User: The target is PurQ, a subunit of phosphoribosylformylglycinamidine synthase from Koribacter versatilis.

Target sequence: MKFGVLIFPGSNCDHDAHWVLGQVAKQPVTFLWHESHDLENCDAIVVPGGFAYGDYLRTGAIAKFSPVMEAVRKFADKGGLVIGICNGFQILTESGLLPGALLRNEGLKYICKPVNIRVETTDAPFTQGLKKGEVLQVPIGHMEGNYVCDDATLAELKKQDRIVFRYATPDGQITREANPNGSIENIAGICNEGRNVLGMMPHPERASENELGMTDGFRIFESMVGAMAKR

Starting minibinder: LRSIYLTALMEEFYRLVEEGGPADELEELADEMAELFIELAETMFPSPAYKKYAEANIELSRMFVREAREREAQ

In silico complex, binder last:
């Protein structure tokens, strides 16, 4: 399974994604520069997090309207796998691949800590190797992780079972205390209607090795590899 | 790993940029980031895409150092 990791000016989590996919998952992986129109025959696309300055990527003439995102949209429309991590989730919402928006954290501070996310559905390539209700420990690192959407959108996400992850306690309880950023209904990740595009705020690429103290994030990448092998 | 260290330097650099931090501190971080970007582009990530990324980030960080120095000169 060949992974393409997008890179933008000022992105910084792309190194971790490339390392994990190539060295830990043992998959072919390449970087795709944001001005490219060519996805180099990748089977899955990673839209990594990071930013150069303030909300640069979120408002981004660079990310949102970049040639690579046009190619990603066409790829996703054909059922190609896309995962957006942190600012990558924000890019997916601003590009119209996912609904809603990501706002600034209530504290207006960069939050960097481990969190717990509960698996809300296994009916997706990203979670088919997991168990519903299972809790994963994965770090966050963001200033804008506060997911919001209108009531109609929230109703559709629930009706279609498109809430993939929620912030939770270690024992799987959905509480306000477990919510680090104020996201509506503790949403930590959602998928599109086709279930082939995932946006999530926690960093699975930073929870993929024992040396980082967390390995639960790697299981999401394993699920993606397993889904493609079942073709 | 050196890529994890580079990520930490980038986070510190852009935090200082946002706060209007001292030009001398920004320059020290930018110089260390540039050394790591070049090293990674030559060793760990030898690809044309990564080279463009590294060059863009080096230039961007140096632009912010220049802006900080101009601010301090006024």
């Amino acid at each position: 399974m060949k992974f393409g990791v997008l890179i933008f000016p000022g992105s910084n989590c792309d190194h971790d994604a490339h390392w994990v996919l190539g060295q830990v998952a043992k998959q072919p992986v390449t970087f795709l520069w944001h001005e490219s129109h060519d996805l180099e025959n990748c089977d899955a696309i990673v839209v990594p997090g990071g930013f150069a300055y303030g909300d640069y990527l979120r408002t981004g003439a660079i990310a949102k309207f970049s040639p690579v995102m046009e190619a990603v949209r066409k790829f996703a429309d054909k059922g190609g796998l896309v995962i957006g991590i942190c600012n990558g989730f924000q890019i997916l919402t601003e590009s119209g691949l996912l609904p809603g928006a990501l706002l600034r954290n209530e504290g207006l501070k960069y939050i960097c800590k481990p969190v717990n996310i509960r698996v809300e559905t296994t009916d997706a390539p990203f979670t088919q190797g997991l168990k519903k209700g299972e809790v994963l420990q994965v770090p966050i690192g963001h200033m804008e992780g506060n997911y919001v959407c209108d009531d109609a959108t929230l109703a559709e996400l629930k009706k279609q079972d498109r809430i993939v992850f929620r912030y939770a306690t270690p024992d799987g309880q959905i509480t306000r205390e477990a919510n680090p950023n104020g996201s509506i209904e503790n949403i930590a990740g959602i998928c599109n209607e086709g279930r082939n595009v995932l946006g999530m705020m926690p960093h699975p690429e930073r929870a993929s090795e024992n040396e980082l103290g967390m390995t639960d994030g790697f299981r999401i990448f394993e699920s993606m590899v397993g889904a493609m092998a079942k073709r | 790993l050196r890529s994890i260290y580079l990520t930490a330097l980038m986070e510190e650099f852009y935090r200082l940029v946002e706060e209007g931090g001292p030009a001398d501190e920004l320059e020290e971080l930018a110089d260390e980031m540039a050394e790591l970007f070049i090293e990674l582009a030559e060793t760990m990530f030898p690809s044309p895409a990564y080279k463009k990324y590294a060059e863009a980030n080096i230039e961007l960080s140096r632009m912010f150092v220049r802006e900080a120095r101009e601010r301090e000169a006024q």

All structures and binding outcomes here are computed predictions, not measurements.

What happens when the binder takes E11Y, Y14I, E18M and N57H together?

Model: Predicted affinity falls, so the starting design remains the incumbent. In its first helix, Glu11 forms a salt bridge with target Arg206, Tyr14 rests against target Ala52, and Glu18 grazes target Tyr53. In the third helix, Asn57 hydrogen-bonds to the backbone of target Gly10. The variant cannot be placed reliably, and no single mutation can be blamed.

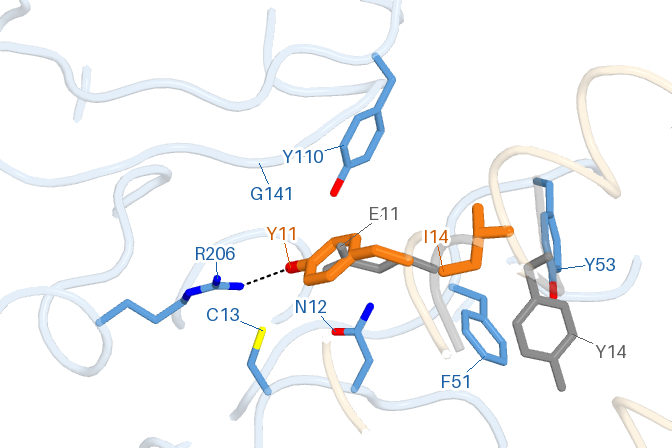
E11Y and Y14I, with old side chains in gray, new ones in orange, and target residues including Phe51, Tyr53 and Arg206 in blue. Here and below, any dashes link polar atoms that lie close in one sampled model; only those that persist from model to model count as bonds in the text.

User: What about M10Q alone?

Model: It is probably a weaker binder by prediction, and is not kept. Met10, in the first helix, lies against target Asn12. Glutamine is similar in length but more polar; without a dependable pose, its effect on that contact is unclear.

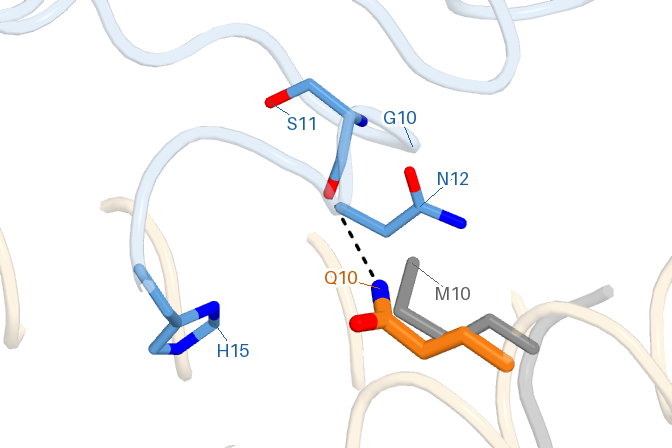
M10Q beside target Gly10, Ser11, Asn12 and His15.

User: And S47E, in the loop before the third helix?

Model: Computed binding goes up slightly, making this the incumbent. Ser47 has no consistent partner, whereas the longer glutamate hydrogen-bonds to target His18, Thr30 and the Phe31 backbone, and also leans on Phe31. That reach plausibly outweighs a lost hydrogen bond between binder Tyr53 and target Asp14.

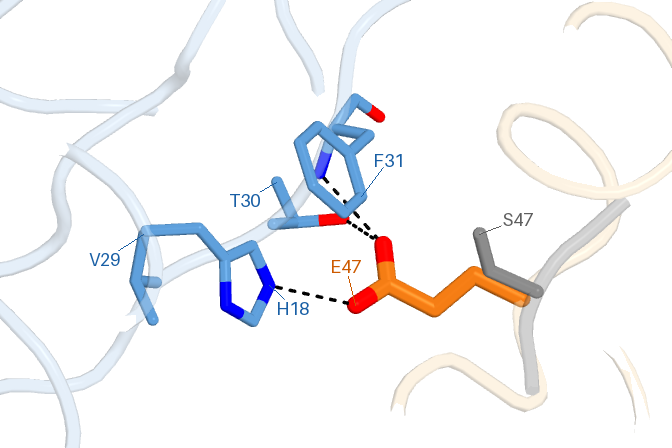
S47E with target His18, Val29, Thr30 and Phe31.

User: How does adding T7Y, E18N, M44P and F45Y turn out?

Model: This variant is expected to be a weaker binder and is dropped. In the incumbent, Thr7 hydrogen-bonds to the backbone of target Asn12, Glu18 touches target Tyr56, Met44 meets target Trp19, and Phe45 nestles among target His15, His18 and Phe31. No trustworthy pose emerges afterward. Proline might distort the end of the second helix, but its effect is not isolated.

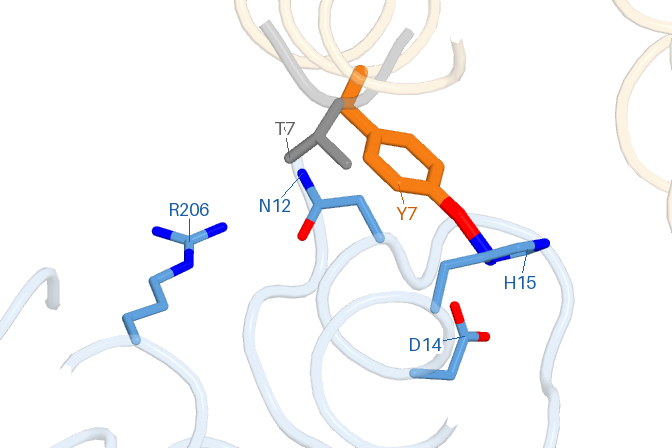
T7Y near target Asn12, Asp14, His15 and Arg206.

User: What do E18V, A49F, Y53S and L60V do?

Model: Predicted affinity falls sharply, and the incumbent stays. Binder Tyr53, in the third helix, contacts target Ile7, Phe8, Ser11, His15 and Trp33, a site serine is too small to fill. Ala49 sits against target Phe31, Leu32 and Trp33, where phenylalanine may be crowded. Glu18 touches target Tyr56, while Leu60 has no regular partner. Losing the ring is a plausible cause, though the four mutations come together and the new pose is uncertain.

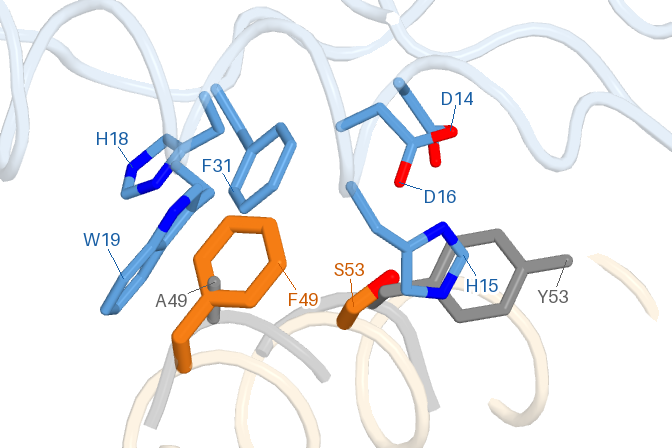
Y53S and A49F, with the old binder laid onto the new pose, near target His15, His18, Trp19 and Phe31.

User: What does T7Y do by itself?

Model: Computed binding is about the same, so Thr7 stays. Tyrosine gives up the hydrogen bond to the target Asn12 backbone, makes one to target Asp14 and reaches target His15. The pose shifts: binder Ser3 and Tyr14 gain interactions while Met10, Met44 and Tyr50 lose some, apparently an even trade.

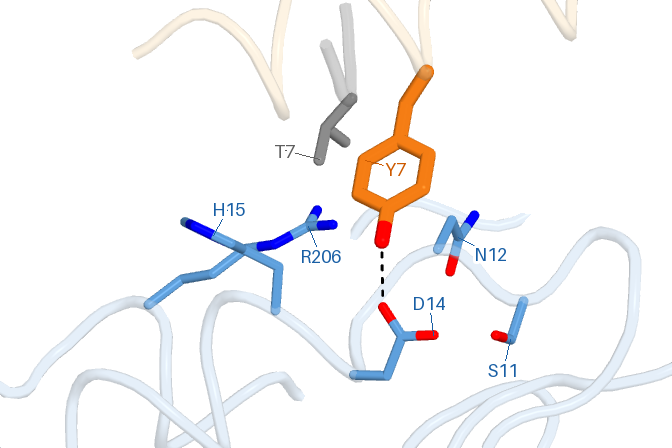
T7Y among target Ser11, Asn12, Asp14 and His15.

User: And M44F, at the end of the second helix?

Model: Predicted affinity probably falls, and Met44 is retained. Methionine lies against target Trp19, but phenylalanine finds no lasting contact, perhaps because a rigid ring adapts less readily there. New contacts from binder Tyr14 and Arg15 to target Gly54 and Tyr53 do not seem to compensate.

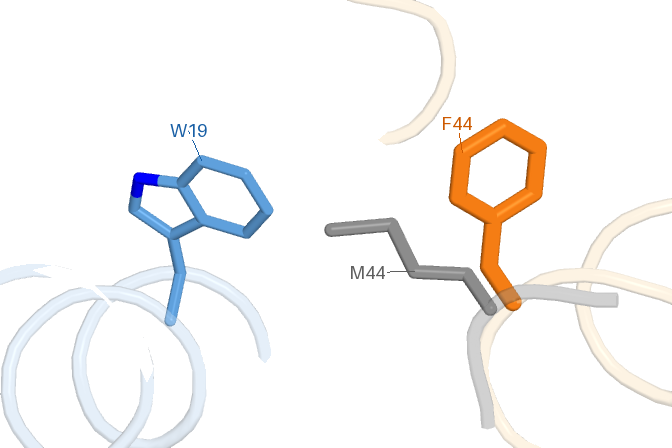
M44F and target Trp19.

User: How does S3W fare, early in the first helix?

Model: It is expected to be a stronger binder and becomes the incumbent. Serine touches only target His15. Tryptophan keeps that contact, extends to target Trp19 and hydrogen-bonds to target Asp16. A broad ring carrying a hydrogen-bond donor seems well suited to this aromatic and acidic patch.

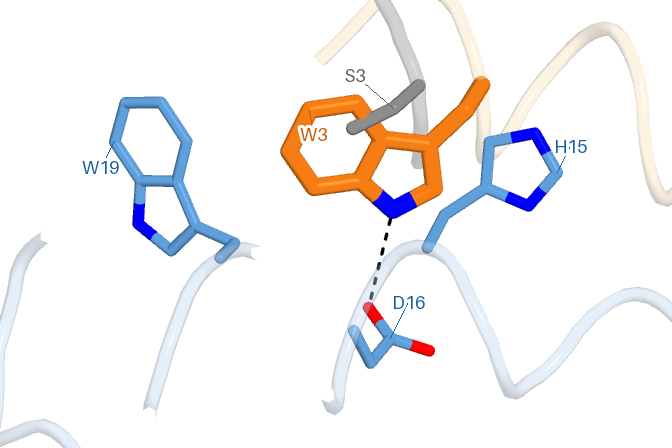
S3W with target His15, Asp16 and Trp19.

User: What does M10Q do in this background?

Model: Predicted affinity hardly moves, and the incumbent stands. Met10 now rests on target Gly10, while glutamine only brushes target Ser11 and Asn12. Binder Thr7 loses target Asn12, but Tyr14, Arg15 and Glu18 pick up interactions with target Tyr53 or Tyr56, which may balance the loss.

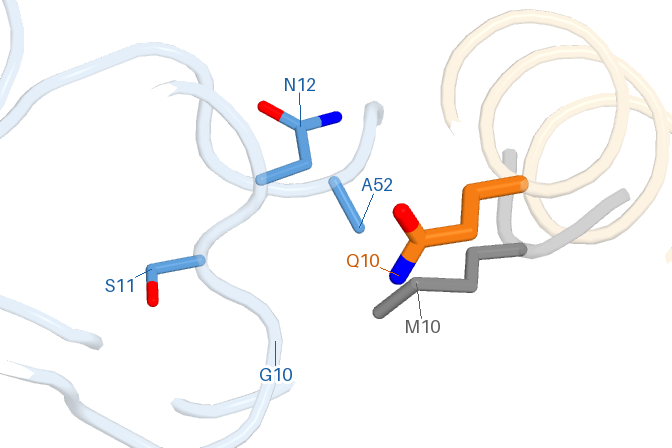
M10Q near target Gly10, Ser11, Asn12 and Ala52.

User: And M10L?

Model: Computed binding stays level, so it is not adopted. The branched leucine meets target Asn12 instead of Gly10. Among other changes, binder Glu11 gains a salt bridge to target Arg206, while Trp3 loses its hydrogen bond to target Asp16. Methionine does not appear essential in this background.

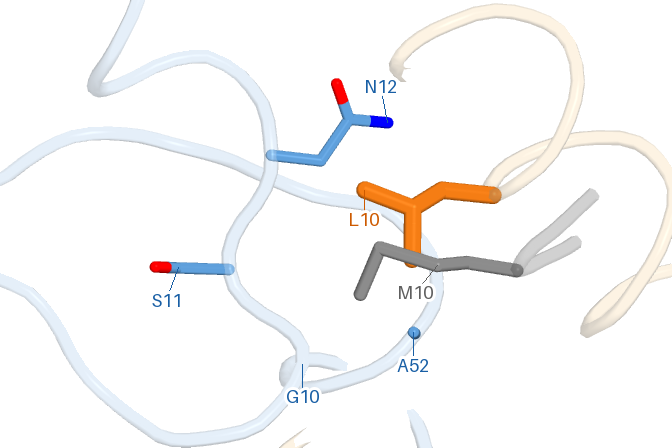
M10L near target Gly10, Ser11, Asn12 and Ala52.

User: What comes of E47F, A49V, Y53F and F64V?

Model: Computed binding goes down steeply, and the variant is discarded. Phe47 still touches target His18 and Phe31 but lacks the glutamate's hydrogen bonds. Binder Phe53 occupies the tyrosine's site without its bond to the target Ser11 backbone. Val49 exchanges target Leu32 for Ile7, and Val64, in the third helix, meets target Tyr56 instead of Leu57. Since all four still make contact, the missing hydrogen bonds are a likely cause, though no mutation is tested alone.

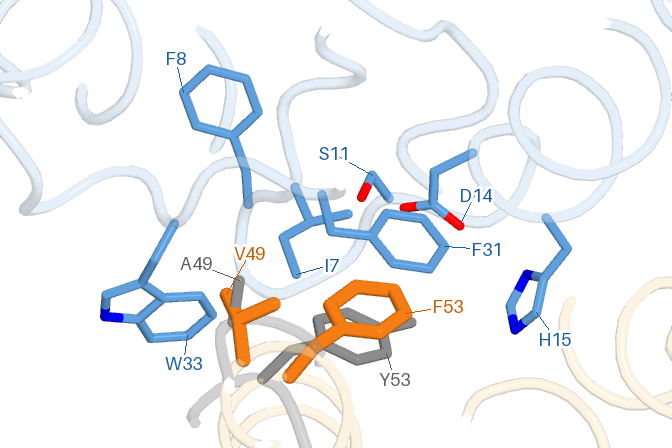
Y53F and A49V with target Ile7, Phe8, Ser11, Phe31 and Trp33.

User: What about W3Y, E11I, V17F and A49I?

Model: Predicted affinity is essentially unchanged, as is the incumbent. Tyr3 covers the same patch as tryptophan, hydrogen-bonding to target Glu209 and His15 instead of Asp16. Ile11 meets target Phe51 and Tyr110, whereas Glu11 only skims the surface. Phe17 contacts target Tyr53 rather than Tyr56, and Ile49 target Ile7 rather than Leu32. The first helix gains contacts near its start but loses others at Thr7, Met10 and Tyr14, so the effects may cancel.

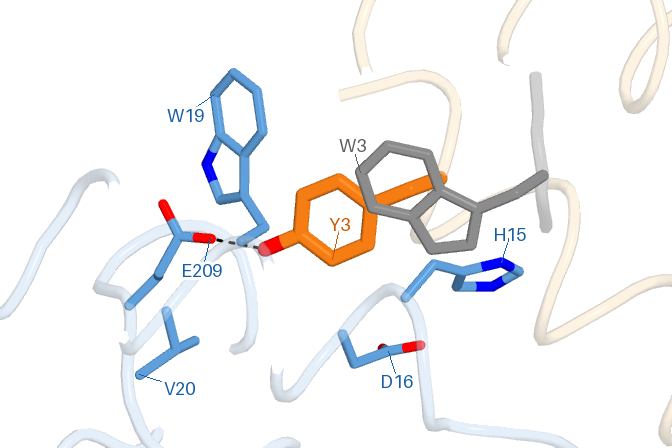
W3Y with target His15, Asp16, Trp19 and Glu209.

User: How does T7S compare?

Model: It is expected to bind about as well, and Thr7 remains. Threonine rests against target Asn12, while serine, a methyl group smaller, hydrogen-bonds to it. Binder Glu11 also bonds to that asparagine. The contacts do not explain why these additions bring no gain.

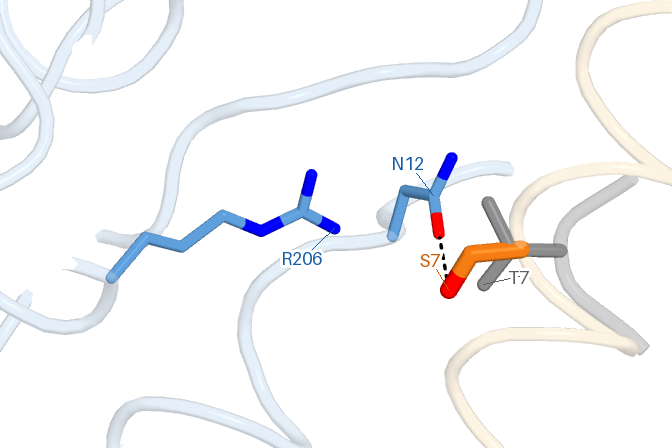
T7S beside target Asn12 and Arg206.

User: And Y5R, M10Q, E18F and A49S?

Model: Predicted affinity rises slightly, and all four enter the incumbent. Ser49 keeps alanine's contacts and adds hydrogen bonds to the backbone of target Phe31 and Trp33. Phe18 spans target Tyr53 and Tyr56, where glutamate meets only Tyr56. Position 10 moves from target Gly10 to Phe51, and position 5 has no stable contact either way. Binder Asn57 also switches its hydrogen bond from the backbone of target Gly10 to that of Pro9. The serine's bonds and the added aromatic contact could both help, but the credit cannot be divided.

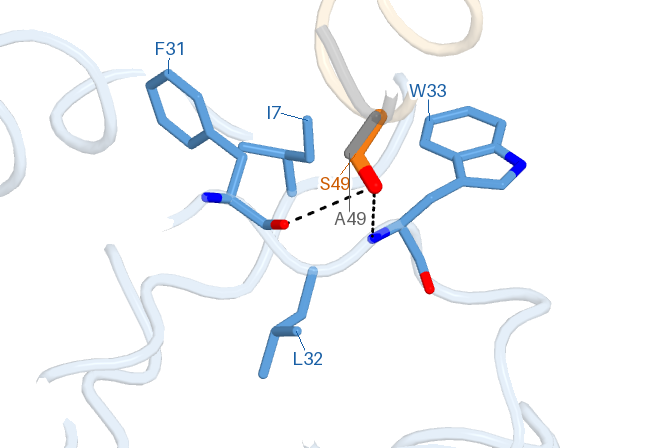
A49S with target Ile7, Phe31, Leu32 and Trp33.

User: Which design is best overall?

Model: The one carrying S3W, Y5R, M10Q, E18F, S47E and A49S. It is expected to be a far stronger binder than the start, with moderate confidence in its modelled interface.

Final sequence: LRWIRLTALQEEFYRLVFEGGPADELEELADEMAELFIELAETMFPEPSYKKYAEANIELSRMFVREAREREAQ

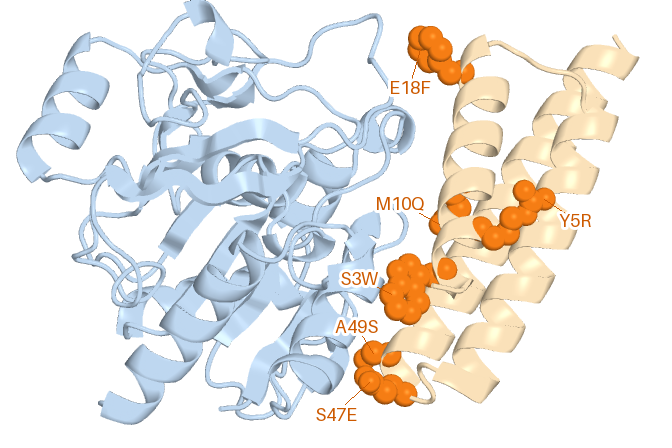
The final complex, with the target pale blue, the binder pale orange and side chains that differ from the start as orange spheres.

User: What does this target want from a binder?

Model: The predictions favor a large aromatic residue that can hydrogen-bond at binder position 3, against target His15, Asp16 and Trp19. Tryptophan has the clearest support, and tyrosine is tolerated in combination. Along the target strand from Thr30 to Trp33, they favor polar groups that reach the backbone: glutamate at 47 and, less certainly, serine at 49.

Binder Tyr53 appears central, combining ring contacts with hydrogen bonds to target Ser11 and Asp14, while binder Phe45 and Tyr50 cover target His15 and Phe31. Binder Tyr14, Phe18 and Phe64 supply aromatic surface for the patch of target Tyr53, Tyr56 and Leu57, though none is tested alone.

Positions 7 and 10 allow some variation, depending on background. Position 44 probably does better with flexible methionine than with phenylalanine. Above all, the predictions disfavor combinations that strip binder Tyr53 of its ring or hydroxyl while altering its neighbors at 47 or 49.